Reading the interface of a nanobody through its mutations

The target is a PemK/MazF family toxin from a type II toxin-antitoxin system of Alphaproteobacteria: MSGYVPDAGDIIWIDMSPQAGQETAFRHPAVVLTPSYYSVATGLALIVPMTTKAKGGSFEVPMRGEQRAKGVVLANELRTVDYAARNAEKFDRCPSDVLRTIRDIGEALVRGE

The starting binder is a nanobody, numbered sequentially along its chain: QVQLVESGGGMVQPGGSLRLSCAASGFTDPNEDMHWVRRAPGKGPEWVSTIIGSDTMISYADSVEGRFTISRDNAKNTLYLQMNSLKPEDTALYYCAKTDLEGSRRLNIYWGQGTQVTVSS

Structure prediction before any mutation:
Amino acid sequence: MSGYVPDAGDIIWIDMSPQAGQETAFRHPAVVLTPSYYSVATGLALIVPMTTKAKGGSFEVPMRGEQRAKGVVLANELRTVDYAARNAEKFDRCPSDVLRTIRDIGEALVRGE
Amino acid sequence: QVQLVESGGGMVQPGGSLRLSCAASGFTDPNEDMHWVRRAPGKGPEWVSTIIGSDTMISYADSVEGRFTISRDNAKNTLYLQMNSLKPEDTALYYCAKTDLEGSRRLNIYWGQGTQVTVSS
Repeated sequence: MSGYVPDAGDIIWIDMSPQAGQETAFRHPAVVLTPSYYSVATGLALIVPMTTKAKGGSFEVPMRGEQRAKGVVLANELRTVDYAARNAEKFDRCPSDVLRTIRDIGEALVRGE
Repeated sequence: QVQLVESGGGMVQPGGSLRLSCAASGFTDPNEDMHWVRRAPGKGPEWVSTIIGSDTMISYADSVEGRFTISRDNAKNTLYLQMNSLKPEDTALYYCAKTDLEGSRRLNIYWGQGTQVTVSS
């Protein structure tokens, strides 16, 4: 459990609290956007969640290819997380073209364009 | 009209096996995010396992990994938890849950009533 350090492009399970003060954590898939050196230095990772419930929105990036992870990435749902406290666990890798698209959307939103 | 009904609980000796079922109705999407959560006497809820979408997106709590297997039968809209090598520590009320994780901060959670699993000699 301890010792995993998220790296950009990792697809992870991560604990998400359903409500403030709740003790139950539900596992959800997410894509890691930050490199491992950032996570080593800070204990944090920047992530975007995945969902199987595509709505056709402009910020949805389809997960393509033959990897285990399926669905769409919600590229606008940027979150900084304490990955160790939320029990992050890698189970797949994001294809490079999908990761590039996610990053392009995130960059555009951050720049306000 | 959304409903989750658990079954398959009971009393078993340590080392035994049980298979829990969760029949889902009122849901139209077989790729719903589904979970098992348990509550032992006098304790808070403990996440057990999650299946999201396809069978390749499955996760387990460390305490049950290797002993429990989550699965679903999309034709029957039924979620399963196969529990092997049961221990007294597995004694709990087991709940099936569905989460609806939208792009907002609000998370909708649907729960069943639970099914009791008791492991004792």

All structures and outcomes here are computed predictions, and none has been checked by experiment.

What does I109V, which trims one carbon from a side chain in the binder's CDR3 loop, do? It is predicted to improve binding and is carried forward. Ile109 rests against the target's Phe26, while Val109 meets both Phe26 and Pro18. The smaller side chain may let the loop settle closer to these nonpolar rings.

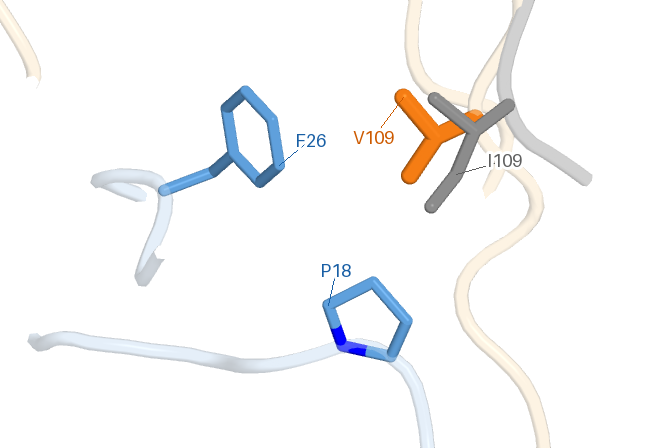
I109V beside target Pro18 and Phe26, with the old side chain gray, the new one orange and target residues blue. The close-ups each come from a single predicted structure, whose polar contacts are dashed; a bond that most other predictions lack is treated as absent in the text.

How does a large aromatic ring fare in CDR1, with E32W? Predicted binding is about the same, and the mutation is set aside. The binder's Glu32 hydrogen-bonds to target Thr52 and lies against Lys53, whereas tryptophan finds no lasting partner. Those contacts apparently contribute little.

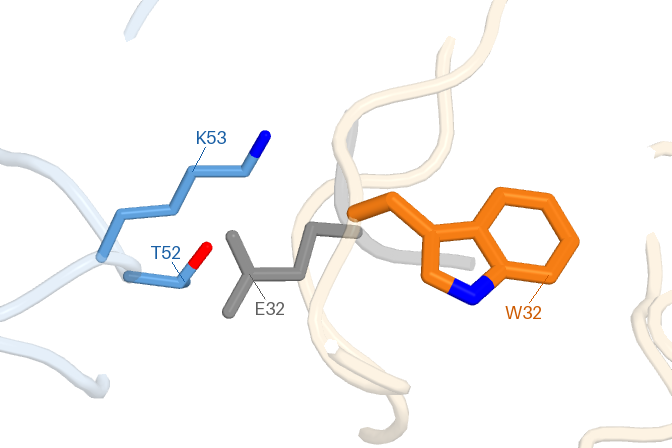
E32W beside target Thr52 and Lys53.

What about an aromatic ring in CDR3, with L101F? Predicted binding is improved, and Phe101 joins the best design so far. Leucine only grazes the target's Met16, Pro49, Leu74 and Arg79. Phenylalanine packs against the first three and His28, suggesting that it fills a largely nonpolar hollow too roomy for leucine.

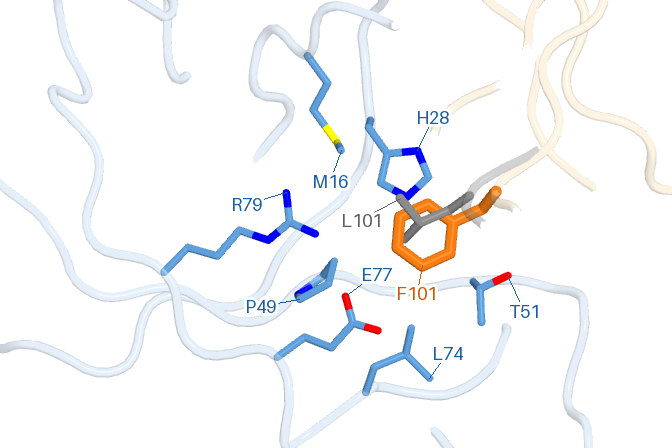
L101F among target Met16, His28, Pro49 and Leu74.

Does N31T in CDR1 make a difference? Predicted binding is essentially unchanged, so the binder keeps Asn31. Asparagine only brushes target Thr52 and threonine makes no stable contact, so little seems to be at stake.

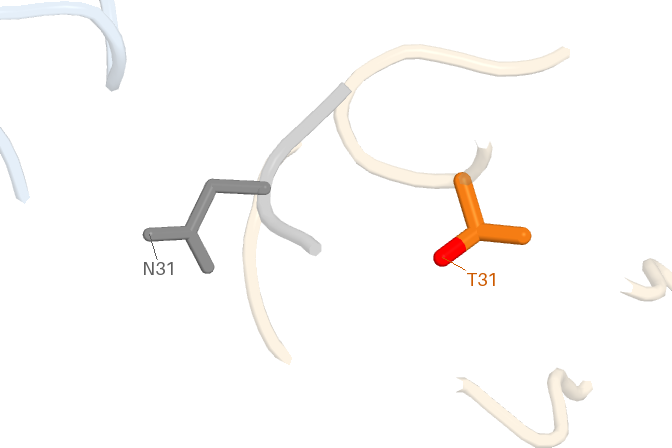
N31T, with the old binder laid onto the new pose and no target residue near enough to draw.

What happens when N31S is combined with I52E and M57W in CDR2? Predicted binding is greatly reduced, and all three are dropped. Beforehand, the binder's Ile52 sits against target Trp13 and Pro29, and its Met57 against Trp13, Ala69, Lys70 and Phe91. The variant cannot be placed reliably on the target, so its contacts are unknown. A buried charge at 52 or crowding at 57 is plausible, but this trial cannot separate them.

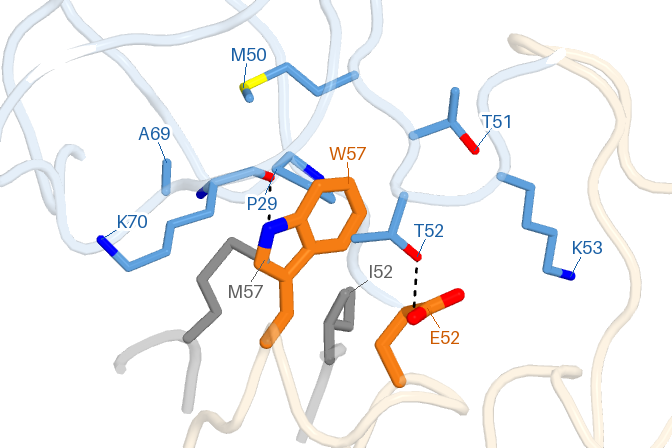
M57W and I52E, with target residues including Pro29, Ala69 and Lys70.

How does the binder respond to T50E in CDR2 with G103Y and V109Y in CDR3? The set is predicted to impair binding severely and is discarded. In the best design so far, Thr50 contacts target Trp13, Gly103 skims target Glu77, and Val109 meets target Pro18 and Phe26. No dependable arrangement emerges for the variant. A new charge and two bulky rings may be hard to accommodate, though no single mutation can be blamed.

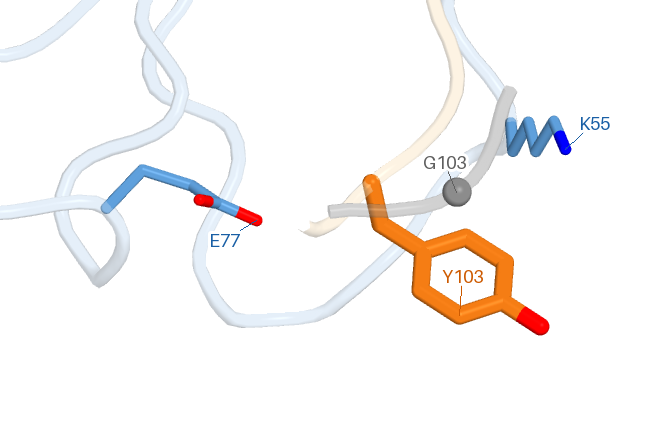
G103Y beside target Lys55 and Glu77.

What does I52D do on its own? Predicted binding falls sharply, so the binder retains Ile52. Its packing against target Trp13 and Pro29 gives way to aspartate's faint contact with Trp13 and Thr52. Nearby, binder Thr56 loses its hydrogen bond to the backbone of target Arg68. A short, charged side chain probably covers this nonpolar patch poorly and unsettles the rest of CDR2.

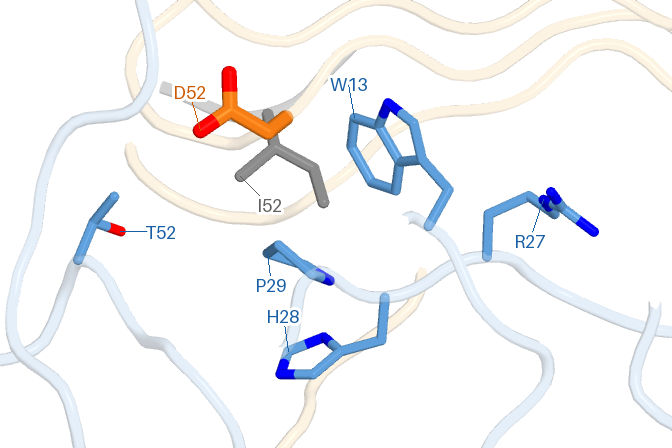
I52D with target Trp13, Pro29 and Thr52.

What comes of removing a CDR3 side chain with S104G? Predicted binding is reduced, and the mutation is not adopted in this trial. The binder's Ser104 lightly touches target Glu77 and Arg79, while glycine makes a backbone hydrogen bond to Glu77. These contacts do not explain the loss.

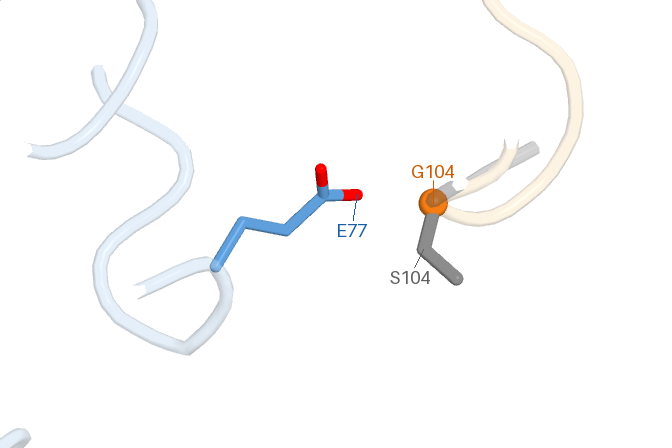
S104G beside target Glu77.

Does a longer polar side chain in CDR2, from S59N, change things? It is predicted to improve binding and is kept. Both residues lie against the target's Trp13, but Asn59 also hydrogen-bonds to target Arg27 and Glu89. An amide can accept and donate hydrogen bonds at once, which may suit this oppositely charged pair.

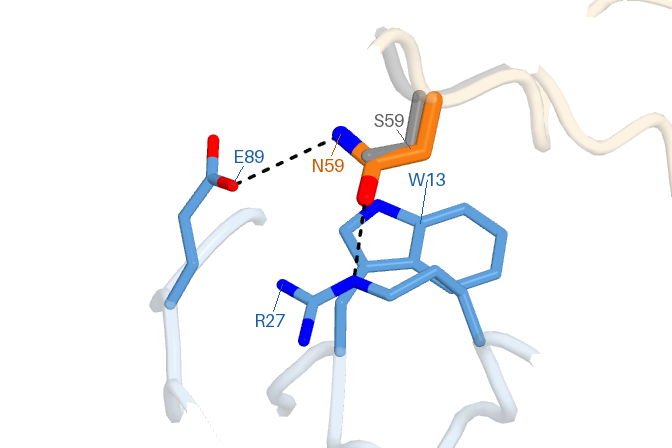
S59N with target Trp13, Arg27 and Glu89.

What if the reversal N59S comes with G53E in CDR2 and L107V in CDR3? Together they reduce predicted binding, and none is retained. Binder Glu53 gains contact with target Thr52, and here Ser59 keeps the bonds to Arg27 and Glu89, so these are not unique to asparagine. Val107 loses leucine's packing against target Met16, Pro18 and Phe26. Uncovering that patch is a possible cause, although the trial does not isolate it.

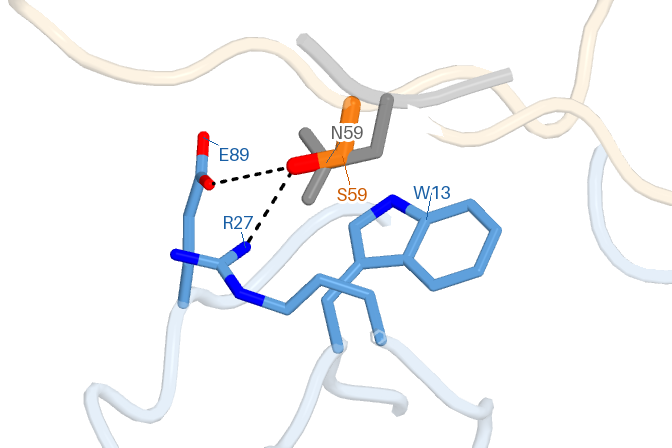
N59S with target Trp13, Arg27 and Glu89.

How does V109F compare with the best design so far? Predicted binding is reduced, so valine stays. Either side chain reaches the target's Pro18 and Phe26, and the contacts alone give no reason for the difference. Since valine also outranks isoleucine, the space probably favors a compact residue.

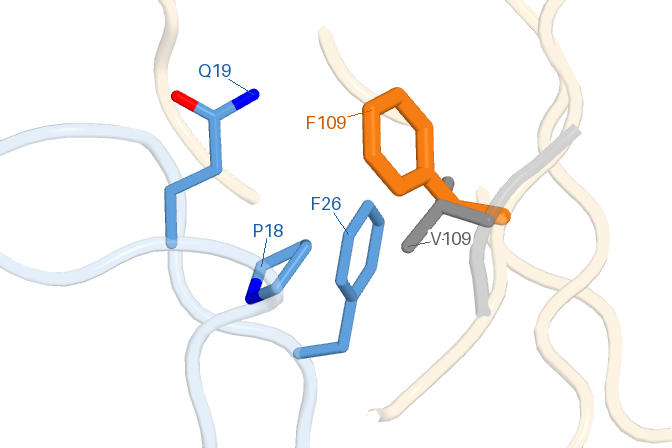
V109F near target Pro18, Gln19 and Phe26.

What follows from N59T together with the CDR3 mutations D100L and G103N? The combination is predicted to impair binding and is left behind. Binder Thr59 touches target Trp13 and Arg27 but lacks the hydrogen bonds to Arg27 and Glu89. Leu100 gives up aspartate's salt bridge with target Lys53, and Asn103 has no steady partner. Either loss of polar contacts could contribute.

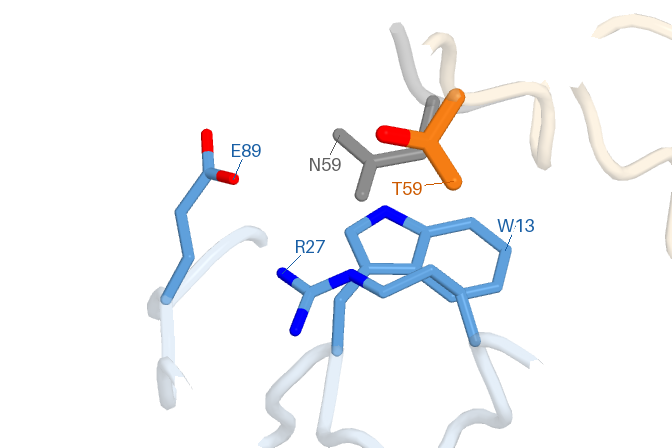
N59T with target Trp13, Arg27 and Glu89.

What happens when CDR3 takes S104G, R106I and L107I at once? Predicted binding is greatly improved, and all three are carried forward. Where the binder's Arg106 hardly reaches target Pro18, Ile106 nestles against Met16, Pro18 and Phe26. It takes over this patch from binder position 107, which no longer makes a stable contact. Gly104 trades serine's hydrogen bonds with target Glu77 for a backbone bond to Arg79. Binder Glu102 also gains a salt bridge to target Lys55, while Asp100 loses its own to Lys53.

The loop appears to rearrange, perhaps with flexible glycine helping Ile106 into place. The credit belongs to the group: S104G alone is predicted to impair binding in an earlier design, so its effect may depend on its neighbors.

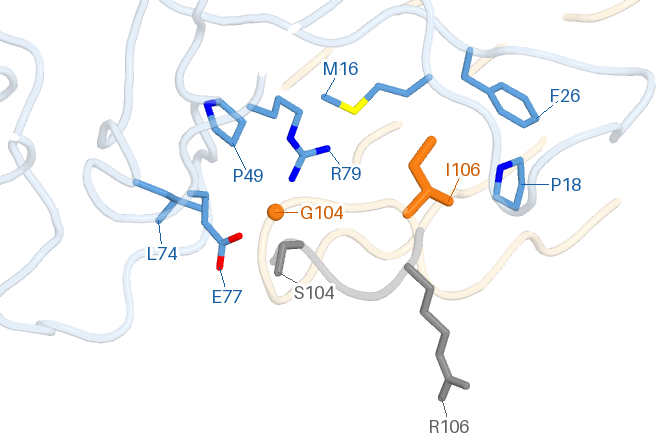
S104G and R106I with target Met16, Pro18, Phe26, Glu77 and Arg79.

Does a much larger CDR1 residue, from N31W, matter? Predicted binding stays about level, and the mutation is not kept. The binder's Asn31 skirts target Thr52 and Lys53, and even tryptophan only grazes Thr52. As with threonine, this suggests a position at the edge of the interface.

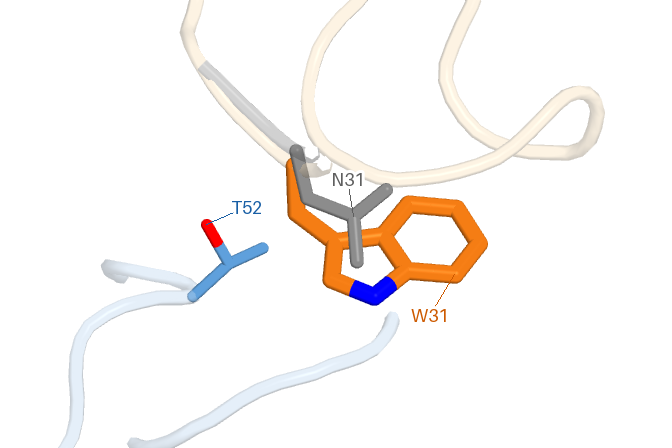
N31W beside target Thr52.

What is the effect of removing a CDR3 charge with R105S? Predicted binding is practically unchanged, so Arg105 remains. Arginine has only a glancing contact with target Arg79, and serine is similarly loose against Met16, Gln19 and Arg79. Binder Ile106 gains a backbone hydrogen bond with target Gln19, without evident benefit.

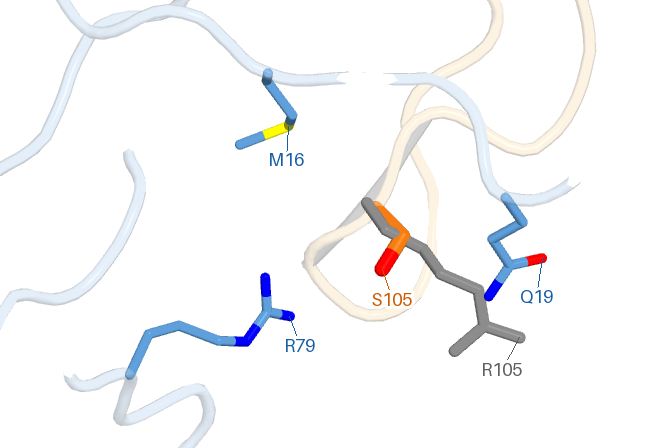
R105S near target Met16, Gln19 and Arg79.

How does E32Y in CDR1 fare? It leaves predicted binding much the same and is not adopted. The binder's Glu32 now has a salt bridge with target Lys53, which tyrosine replaces with no lasting contact. Elsewhere, binder Asn31 gains hydrogen bonds to target Thr52, while Thr56 loses its bond to target Arg68. The gains and losses may offset each other.

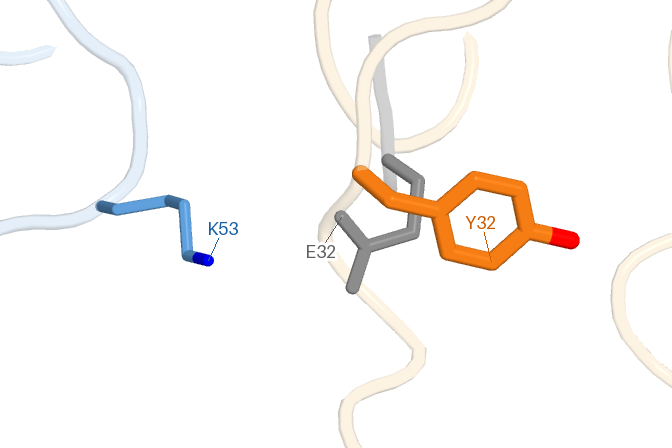
E32Y beside target Lys53.

The best design overall carries S59N, L101F, S104G, R106I, L107I and I109V, and its predicted binding is greatly improved over the start: QVQLVESGGGMVQPGGSLRLSCAASGFTDPNEDMHWVRRAPGKGPEWVSTIIGSDTMINYADSVEGRFTISRDNAKNTLYLQMNSLKPEDTALYYCAKTDFEGGRIINVYWGQGTQVTVSS

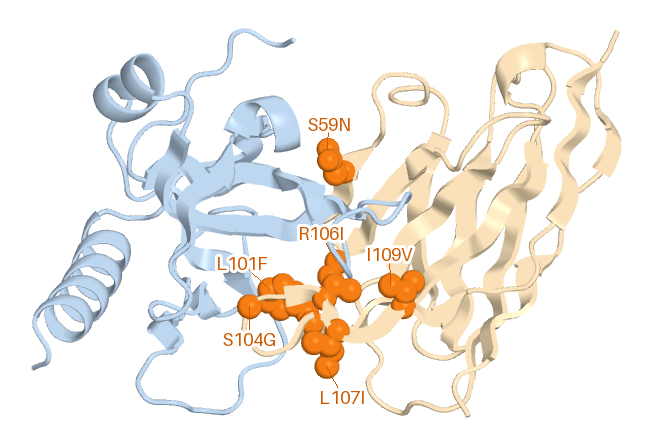
The final complex, with the target pale blue, the binder pale orange and side chains that differ from the start as orange spheres.

For this target, the predictions favor nonpolar side chains of well-matched size. In the binder's CDR3, that means an aromatic ring at 101 against target Met16, His28 and Pro49, and a compact valine at 109 against Pro18 and Phe26. An aliphatic residue over target Met16, Pro18 and Phe26 is also favored, best supplied by Ile106 in company with Gly104 and Ile107. Binder His35, Ala97, Thr99 and Trp111 also surround Phe26, though no trial varies them. In CDR2, the favored residues are hydrophobic Ile52 and Met57 over target Trp13 and Pro29, and an amide at 59 that reaches target Arg27 and Glu89.

The predictions argue against an acidic residue at binder position 52, an aromatic ring at 109, and glycine at 104 without its accompanying mutations. The substitutions tried singly at 31, 32 and 105 make little difference to predicted binding.